The target is YusF, an uncharacterized protein from Bacillus subtilis.

Target sequence: MLAVNFTAFFYNLNISNLTRQVNKMKMDELEKVMIVEGKSDKEKIESVLNEPMRIICTNGTISQLRLEELADELYDKDVYILVDADESGEKLRKQLKREFNEACHLHVDRAYKEVAAAPRHHIASVLLRANLNVHTIFLERKSRGV

Starting antibody Fv, with each chain numbered sequentially: VH: QVQLQESGPGLVKPSETLSLTCTVSGFSVSDYDWHWVRQAPGKGLEWLGVITYKGNTYYNTPFTSRLTISVDTSKNQFSLKLSSVTAADTAVYYCARSGNTGSLHWGQGTLVTVSS VL: EIVLTQSPDFQSVTPKEKVTITCRASQSVYGDLHWYQQKPDQSPKLLIKHASTLQSGIPSRFSGSGSGTDFTLTINSLEAEDAATYYCQQGEEVPWTFGQGTKLEIK

Here is the predicted structure of the unmutated complex.
Amino acid sequence: MLAVNFTAFFYNLNISNLTRQVNKMKMDELEKVMIVEGKSDKEKIESVLNEPMRIICTNGTISQLRLEELADELYDKDVYILVDADESGEKLRKQLKREFNEACHLHVDRAYKEVAAAPRHHIASVLLRANLNVHTIFLERKSRGV
Amino acid sequence: QVQLQESGPGLVKPSETLSLTCTVSGFSVSDYDWHWVRQAPGKGLEWLGVITYKGNTYYNTPFTSRLTISVDTSKNQFSLKLSSVTAADTAVYYCARSGNTGSLHWGQGTLVTVSS
Amino acid sequence: EIVLTQSPDFQSVTPKEKVTITCRASQSVYGDLHWYQQKPDQSPKLLIKHASTLQSGIPSRFSGSGSGTDFTLTINSLEAEDAATYYCQQGEEVPWTFGQGTKLEIK
């Protein structure tokens, strides 16, 4: 129940502060969450995605405590997992799979080894196959306007 | 805000190894991908290579046998070594961080002259 | 390797005029094309990322367009401080590559 922003209060309620609070609440309420390894992976994916998504970085190895905290936080969310196509990434995927057994698993082509090295058009195709919206500038351009 | 500062010798003799360090502030070197780019005097920009946050390196083809990029997490730095240099390796060397899209955020640049 | 070809190599321009610089890629770079301004004795400065996204602090007279193989940087009303060399760069695949540069001078 958002209280009415009272015009009589002149506070503007720090309209900037209220906007930040509403935006924070919207981020926490996002239905879709993606788990990735590093900040550069997060930035690449954010540049390609064209829909709301909370992206969480594990920053390498994840402790069992942190993993359990995430599981408690995300139990009612649509979880997506996108990690590198190398040995360390697959170990992390196995850890995450134990706690997020219904998560959607996304895979980068092994030829690229890691998300950071994969072309953005490849990331776009991976996200599309999971029914996520992407910026069309990263999709193959059609000469017929289809 | 984010600052990238190259350091190292400005003069290197032919056949020796050019060695540069980039000191990173504002970001952890472990969180991002780090590049080296150079520019010969009066010439264009040449991408040398990248080290990813996981320590994997990708080098431009002409440099695969001579170039080493590495990270020192304890000093929040990354480094370039280019072996067997010649006068053709004289250039301004830039370190850079990858942006979110394949764009670069550049350091200040340092001139390295290869001369007897 | 993706080759980027800029046009023109050099242009002498009167202030207030519109300037157009093109960048053509030898194969599709999709939207992974970026523009930099470099003034003498300075490092390159990112102007536009992803073909058209203007970076914070860059004057609105700069704009970019294109996708795939053909890209354009436009300066709608040239200012004296815009005299510089401009580069396009692709981040679609390694090795990352740059255009040869376009030098703008003020008449």

All structures and outcomes here are predictions drawn from computer-built complexes, and none is measured.

## Candidate 1

Three replacements are made together: heavy K to Y at position 54 (CDR-H2), light Y to H at position 30 (CDR-L1) and light H to Y at position 50 (CDR-L2). The starting design has no reliable placement on the target, so the old residues have no assignable partners.

Computed binding goes down, and the starting design stays. The new complex is also uncertain and offers no structural explanation.

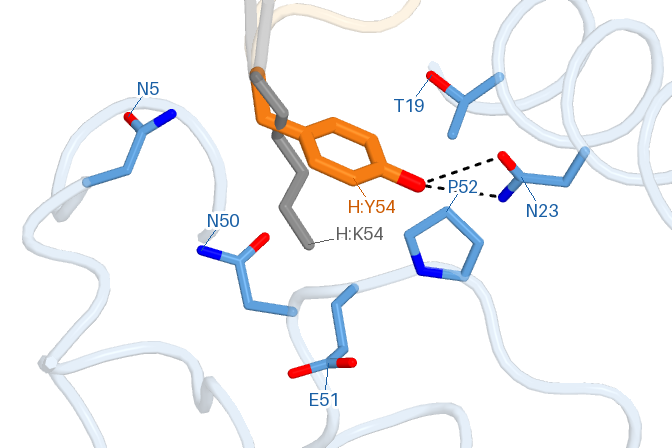
Heavy K to Y at position 54, with the old binder overlaid on the new pose, the old side chain gray, the new one orange and target residues, including T19, N23 and E51, blue. Here and below, any dashes link polar atoms that lie close in one sampled model; the discussion ignores those that don't recur across predictions.

## Candidate 2

Light G to Q at position 91 adds a polar side chain to CDR-L3, where the glycine's contacts are unknown. The result is a predicted loss. No dependable pose emerges, so crowding or reduced backbone freedom can only be guessed at.

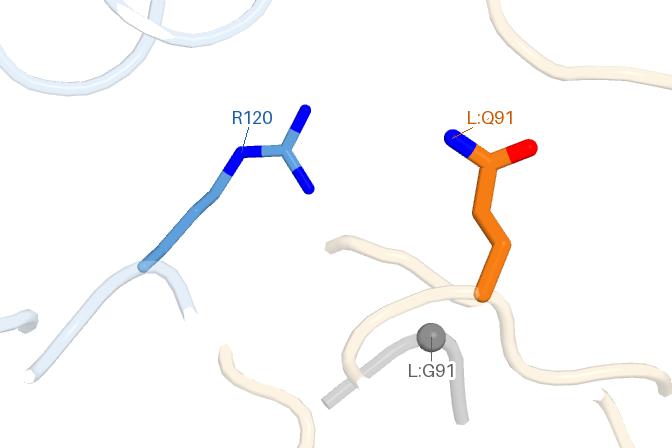
Light G to Q at position 91, shown with target R120.

## Candidate 3

Heavy D to W at position 31 trades a small CDR-H1 acid, with no established partner, for a large aromatic group. This is probably a predicted loss, and it is not kept. The antibody's placement remains unresolved, leaving the cause open.

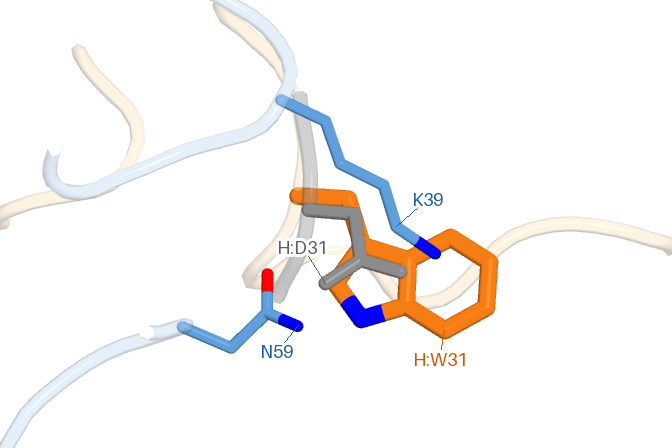
Heavy D to W at position 31, with target K39 and N59.

## Candidate 4

Light G to L at position 31 puts a branched hydrophobic side chain in CDR-L1, replacing a glycine whose contacts are undefined. The replacement is expected to hurt. Leucine may restrict the loop's shape, but the model is too uncertain to show this.

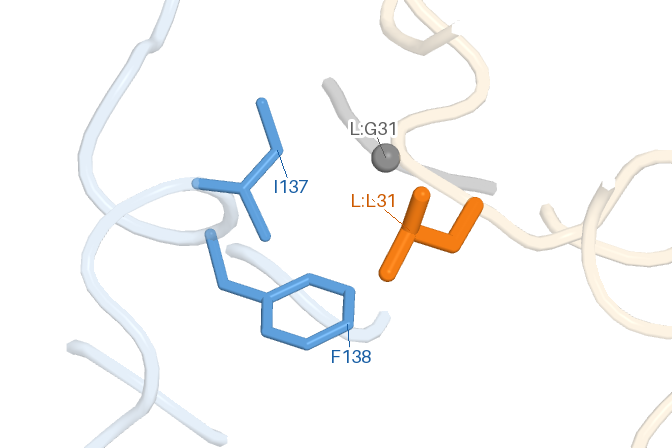
Light G to L at position 31, with target I137 and F138.

## Candidate 5

Light Y to K at position 30 exchanges a CDR-L1 ring, which has no assigned partner, for a flexible positive side chain. Computed binding goes down. Without a trustworthy pose, the effects of losing the ring and adding the charge cannot be separated.

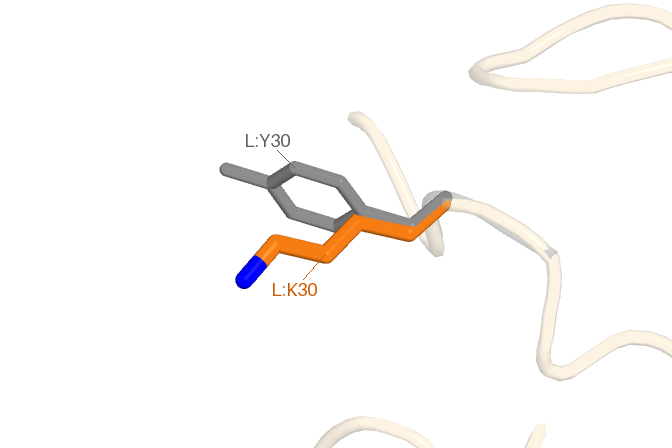
Light Y to K at position 30, with the old binder overlaid on the new pose and no target residue near enough to draw.

## Candidate 6

All three heavy loops change: Y to L at position 32, K to Q at position 54 and G to E at position 102. None of the old residues can be placed against the target.

Computed binding probably goes down, and the starting design is retained. The set removes a ring and makes the loops more negative, but yields no credible contacts to interpret.

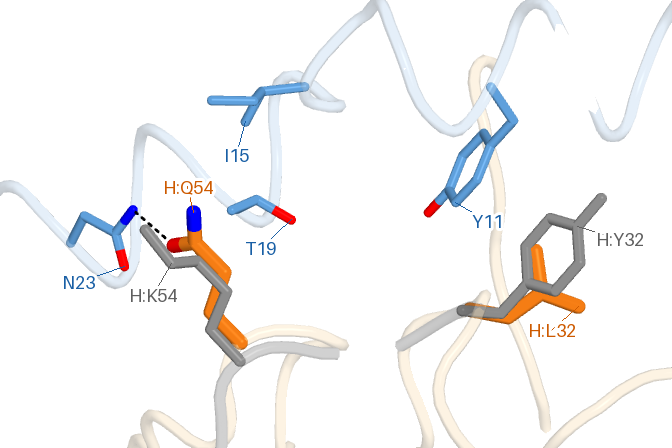
Heavy K to Q at position 54 and Y to L at position 32, with the old binder overlaid on the new pose beside target Y11, I15, T19 and N23.

## Candidate 7

Heavy N to Y at position 100 replaces a compact CDR-H3 amide, whose partners are undetermined, with a phenol ring. A predicted loss follows. The added bulk may fit poorly, although the pose is still too doubtful to tell.

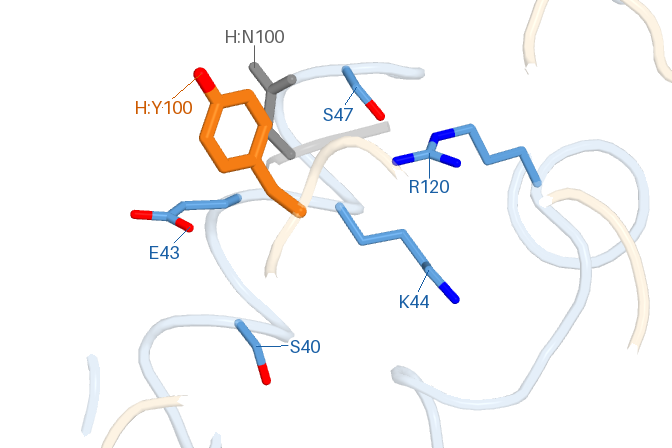
Heavy N to Y at position 100, with target S40, E43, K44, S47 and R120.

## Candidate 8

This candidate rearranges acidic groups through heavy D to N at position 33 (CDR-H1), heavy T to D at position 101 (CDR-H3) and light D to E at position 32 (CDR-L1). The old contacts are again unknown.

Together the replacements are expected to hurt, and no settled interface appears to explain why. The starting design remains the best design so far.

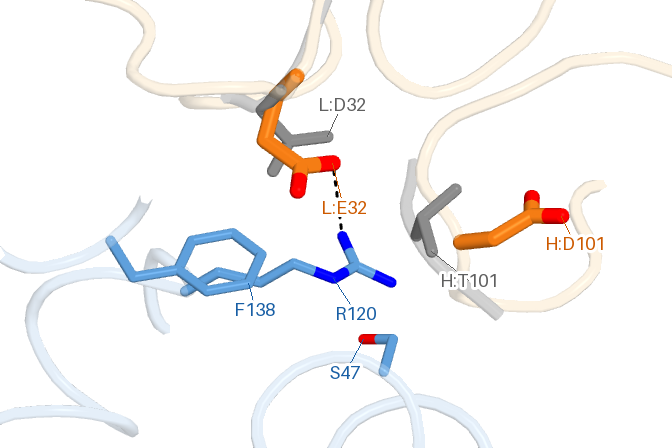
Light D to E at position 32 and heavy T to D at position 101, with target S47, R120 and F138.

## Candidate 9

Heavy G to T at position 99 places a small, branched side chain in CDR-H3, where the glycine has no defined partner.

Computed binding goes up, and this becomes the best design so far. The antibody now has a credible pose, yet heavy T99 only grazes target R120. Direct contact explains little, so threonine may instead act by limiting the loop to shapes that suit the target.

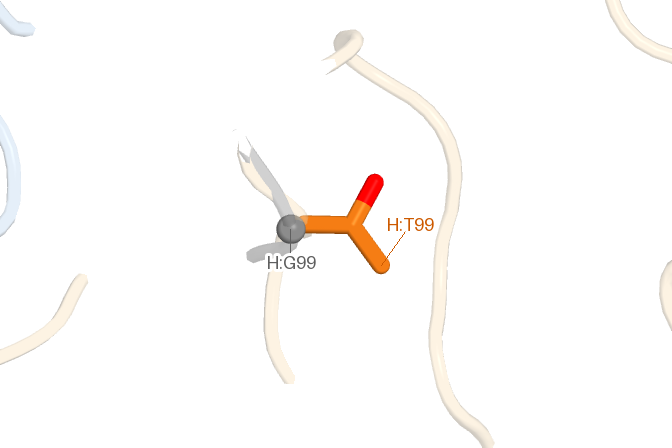
Heavy G to T at position 99, with no target residue close enough to draw.

## Candidate 10

With heavy T99 in place, the replacements are heavy Y to N at position 32, light D to Y at position 32 and light H to V at position 50. Beforehand, heavy Y32 rests against target E43 and hydrogen-bonds to it. Light D32 lies against target R120 in a salt bridge, and light H50 leans on target I137 and F138.

The predicted gain is large, and all three are carried forward. Light Y32 lies against target R120, while heavy N32 and light V50 make no lasting contact. The pose shifts: heavy K54 meets target E114, and heavy N56 touches target K113 and hydrogen-bonds to target D86. Heavy D31 loses its salt bridge to target K39, and heavy Y53 leaves target G38.

An aromatic ring can pair well with arginine, but the gain may equally come from the repositioning, and no single replacement can be credited.

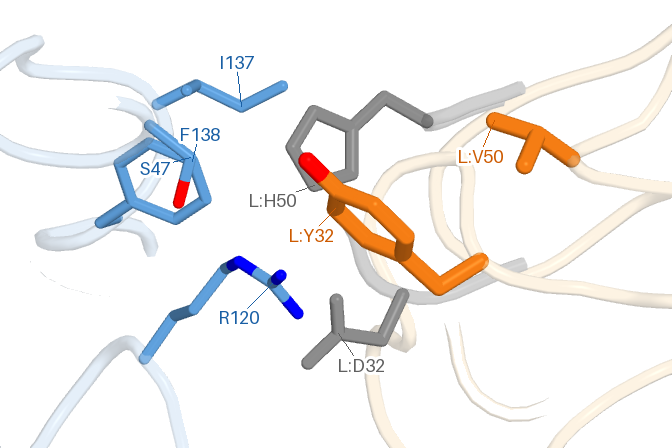
Light D to Y at position 32 and H to V at position 50, with target S47, R120, I137 and F138.

## Candidate 11

Heavy N to Y at position 32 and light V to H at position 50 restore two starting residues, alongside heavy D to E at position 33. None of the outgoing residues touches the target consistently.

Computed binding is essentially unchanged, so candidate 10 stays. Neither restored ring finds a stable partner, and heavy E33 sits near the like charge of target E114. Elsewhere, light T69 contacts target R144 and hydrogen-bonds to its backbone, and light E93 forms a salt bridge with target R141. These additions may offset some repulsion, or all may matter little.

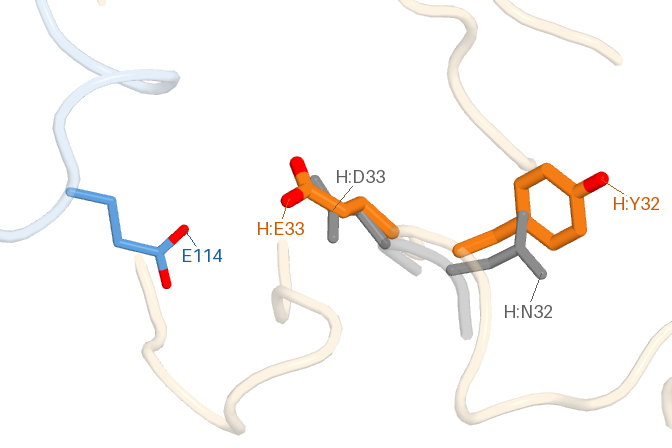
Heavy D to E at position 33 and N to Y at position 32, with target E114.

## Candidate 12

Heavy N to Y at position 32 and light V to H at position 50 now accompany heavy T to P at position 57 in CDR-H2. Of the old residues, only heavy T57 has a steady contact, a hydrogen bond from its backbone to target K113.

Computed binding goes down sharply. Heavy P57 merely brushes target K113 and the restored rings stay unengaged, although light S28 gains a backbone hydrogen bond with target K142. Proline is the likeliest cause, since the other two replacements are tolerated in candidate 11. Its ring constrains the backbone and may disturb the geometry that the lost bond needs.

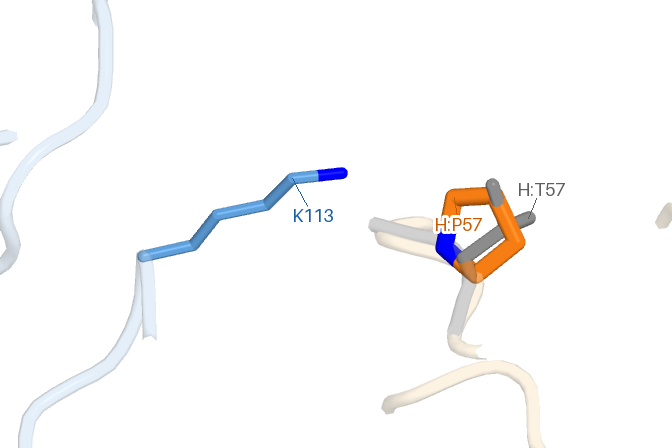
Heavy T to P at position 57, with target K113.

## Candidate 13

The light chain receives Y to E at position 32, plus E to D at position 92 and E to D at position 93 in CDR-L3. In candidate 10, light Y32 and E92 both press against target R120, with E92 adding a salt bridge and a hydrogen bond to its backbone. Light E93 only skims target P119 and H121.

This set is expected to hurt badly and is dropped. The antibody can no longer be placed reliably. Removing the ring while shortening light E92 plausibly dismantles the contacts around target R120, though the individual effects are not separated.

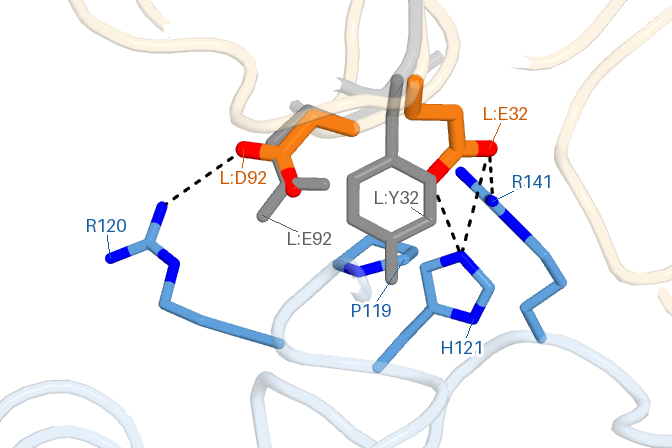
Light Y to E at position 32 and E to D at position 92, with the old binder overlaid on the new pose beside target P119, R120, H121 and R141.

## Candidate 14

Heavy D to E at position 33 is made alone, lengthening an acid that has no persistent target contact.

Predicted binding holds about level, and candidate 10 remains the best design so far. Heavy E33 again approaches the negative charge of target E114. Light E93 gains a salt bridge with target R141, and the light S26 backbone hydrogen-bonds to target S143. In this pose, the longer acid seems to find no useful partner of its own.

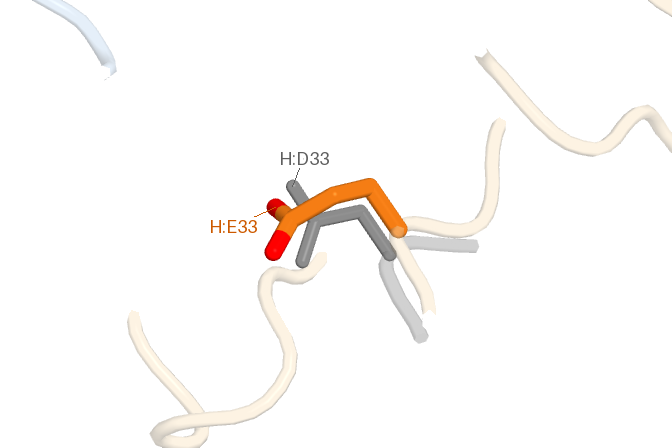
Heavy D to E at position 33, with no target residue within drawing range.

## Candidate 15

Heavy N to Y at position 32 and heavy D to E at position 33 are combined with light Y to D at position 32. The two old heavy residues lack steady contacts, while light Y32 rests on target R120.

The combination brings a predicted gain and becomes the best design so far. The pose shifts, and heavy Y32 now lies against target K39, S40 and E43, hydrogen-bonding to the last. Heavy E33 hydrogen-bonds to target S40 and touches target A116, while light D32 forms a salt bridge with target R120.

Heavy D31 also engages target K39 and the S40 backbone, and heavy T52 meets target A116. In exchange, heavy K54, N56 and T57 lose their respective contacts with target E114, D86 and K113.

Heavy E33 makes little difference alone, or with heavy Y32 and light H50 in candidate 11. The benefit therefore seems to depend on the combination, perhaps because the light-chain salt bridge favors a pose that seats CDR-H1 on the target helix.

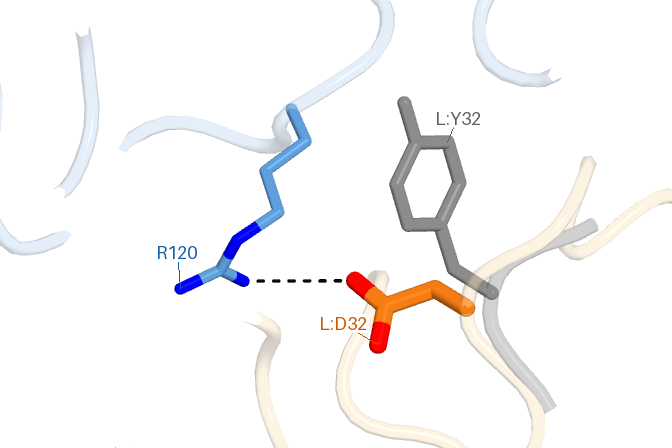
Light Y to D at position 32, with the old binder overlaid on the new pose beside target R120.

## Candidate 16

The replacements are heavy T to Y at position 52 (CDR-H2), light Y to H at position 30 and light D to Y at position 32. Heavy T52 touches target E114 and A116, hydrogen-bonding to the former. Light Y30 spreads across target H121, F138, L139 and E140, and light D32 pairs with the charge of target R120.

A large predicted loss leaves candidate 15 in place. Heavy Y52 contacts target E114, A116 and A117 but lacks the hydrogen bond. Light H30 touches target I137 and F138 and bonds to the I137 backbone, while light Y32 lies on target R120 and F138.

The pose moves, bringing heavy Y53, K54 and N56 into new contacts with target D84, E37 and D86. Meanwhile, heavy D31 loses contacts with target K39 and S40, and heavy Y32 its bond to target E43. Unseating CDR-H1 may be the main cost. Light Y32 is part of the predicted gain in candidate 10, so it cannot simply be called unsuitable.

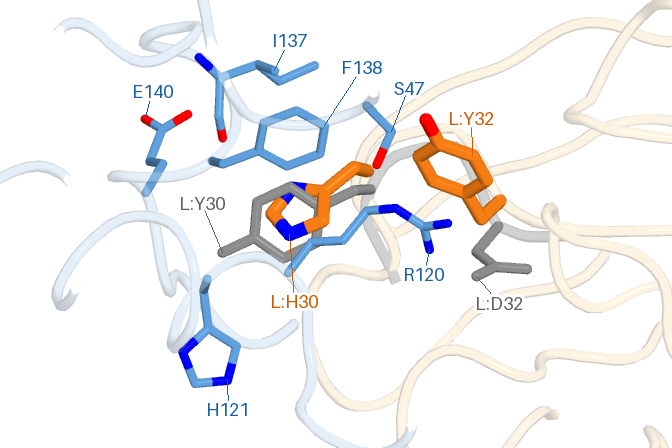
Light Y to H at position 30 and D to Y at position 32, with the old binder overlaid on the new pose and target residues including R120, H121, I137 and F138.

## Candidate 17

Heavy E to Q at position 33 joins light V to H at position 50 and light E to D at position 92. Heavy E33 bonds to target S40 and touches target A116, and light V50 rests on target I137. Light E92 lies against target P119 and H121, hydrogen-bonding to the histidine.

Computed binding goes down steeply, and the pose becomes too uncertain to assign contacts. Light D92 also appears in candidate 13, which likewise loses its pose. This suggests that glutamate's reach matters, although neither candidate isolates it.

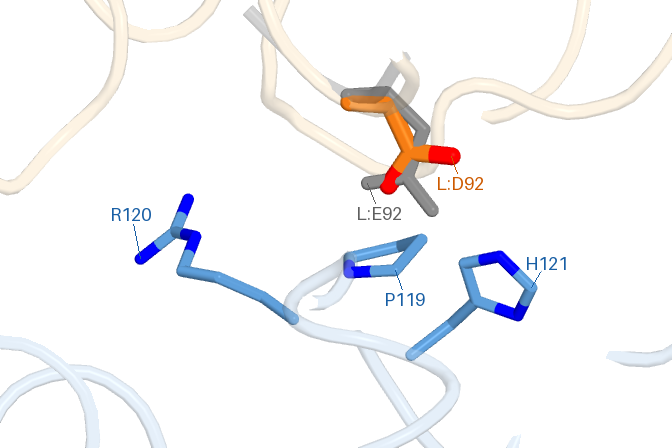
Light E to D at position 92, with target P119, R120 and H121.

## The resulting design

Candidate 15 is the best overall, with a large predicted gain over the start and a confidently modelled interface. Its net replacements are heavy D to E at position 33, heavy G to T at position 99 and light H to V at position 50.

Final sequences: VH: QVQLQESGPGLVKPSETLSLTCTVSGFSVSDYEWHWVRQAPGKGLEWLGVITYKGNTYYNTPFTSRLTISVDTSKNQFSLKLSSVTAADTAVYYCARSTNTGSLHWGQGTLVTVSS VL: EIVLTQSPDFQSVTPKEKVTITCRASQSVYGDLHWYQQKPDQSPKLLIKVASTLQSGIPSRFSGSGSGTDFTLTINSLEAEDAATYYCQQGEEVPWTFGQGTKLEIK

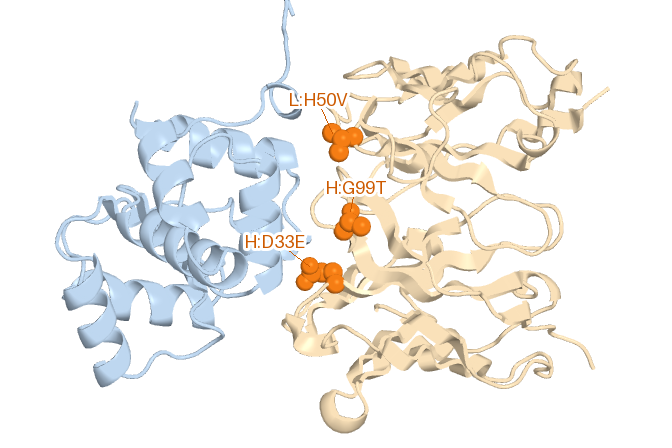
The whole final complex, with the target pale blue, the binder pale orange and side chains that differ from the start as orange spheres.

## What the predictions favor

Along the target helix from K39 to S47, the predictions favor an acid at heavy 31 to pair with target K39, and a tyrosine at heavy 32 to cover the helix and bond to target E43. Heavy E33 reaches target S40, and heavy N100 makes backbone bonds to target S47 and R120. Threonine at heavy 99 is the only replacement with a predicted gain on its own, probably through loop shape.

The target's acidic patch suits a positive charge and hydrogen-bond donors in CDR-H2. Heavy K54 forms salt bridges with target E37, D84 and D86. Heavy Y53 bonds to target D41, and heavy T52, N56 and Y58 all bond to target E114.

On the light chain, the favored arrangement holds target R120 with D32 and the G91 backbone, while the long acid of light E92 reaches target P119 and H121. The hydrophobic target stretch from I137 to L139 is met by aromatic light Y30, the backbone of light G31 and small, nonpolar light V50.

The predictions argue against glutamine at light 91, leucine at light 31, lysine at light 30 and tyrosine at heavy 100. Proline at heavy 57, tyrosine at heavy 52 and aspartate at light 92 are also suspect, though seen only in combinations. Positions are best judged together, because a residue with no partner in one modelled pose can be central in another.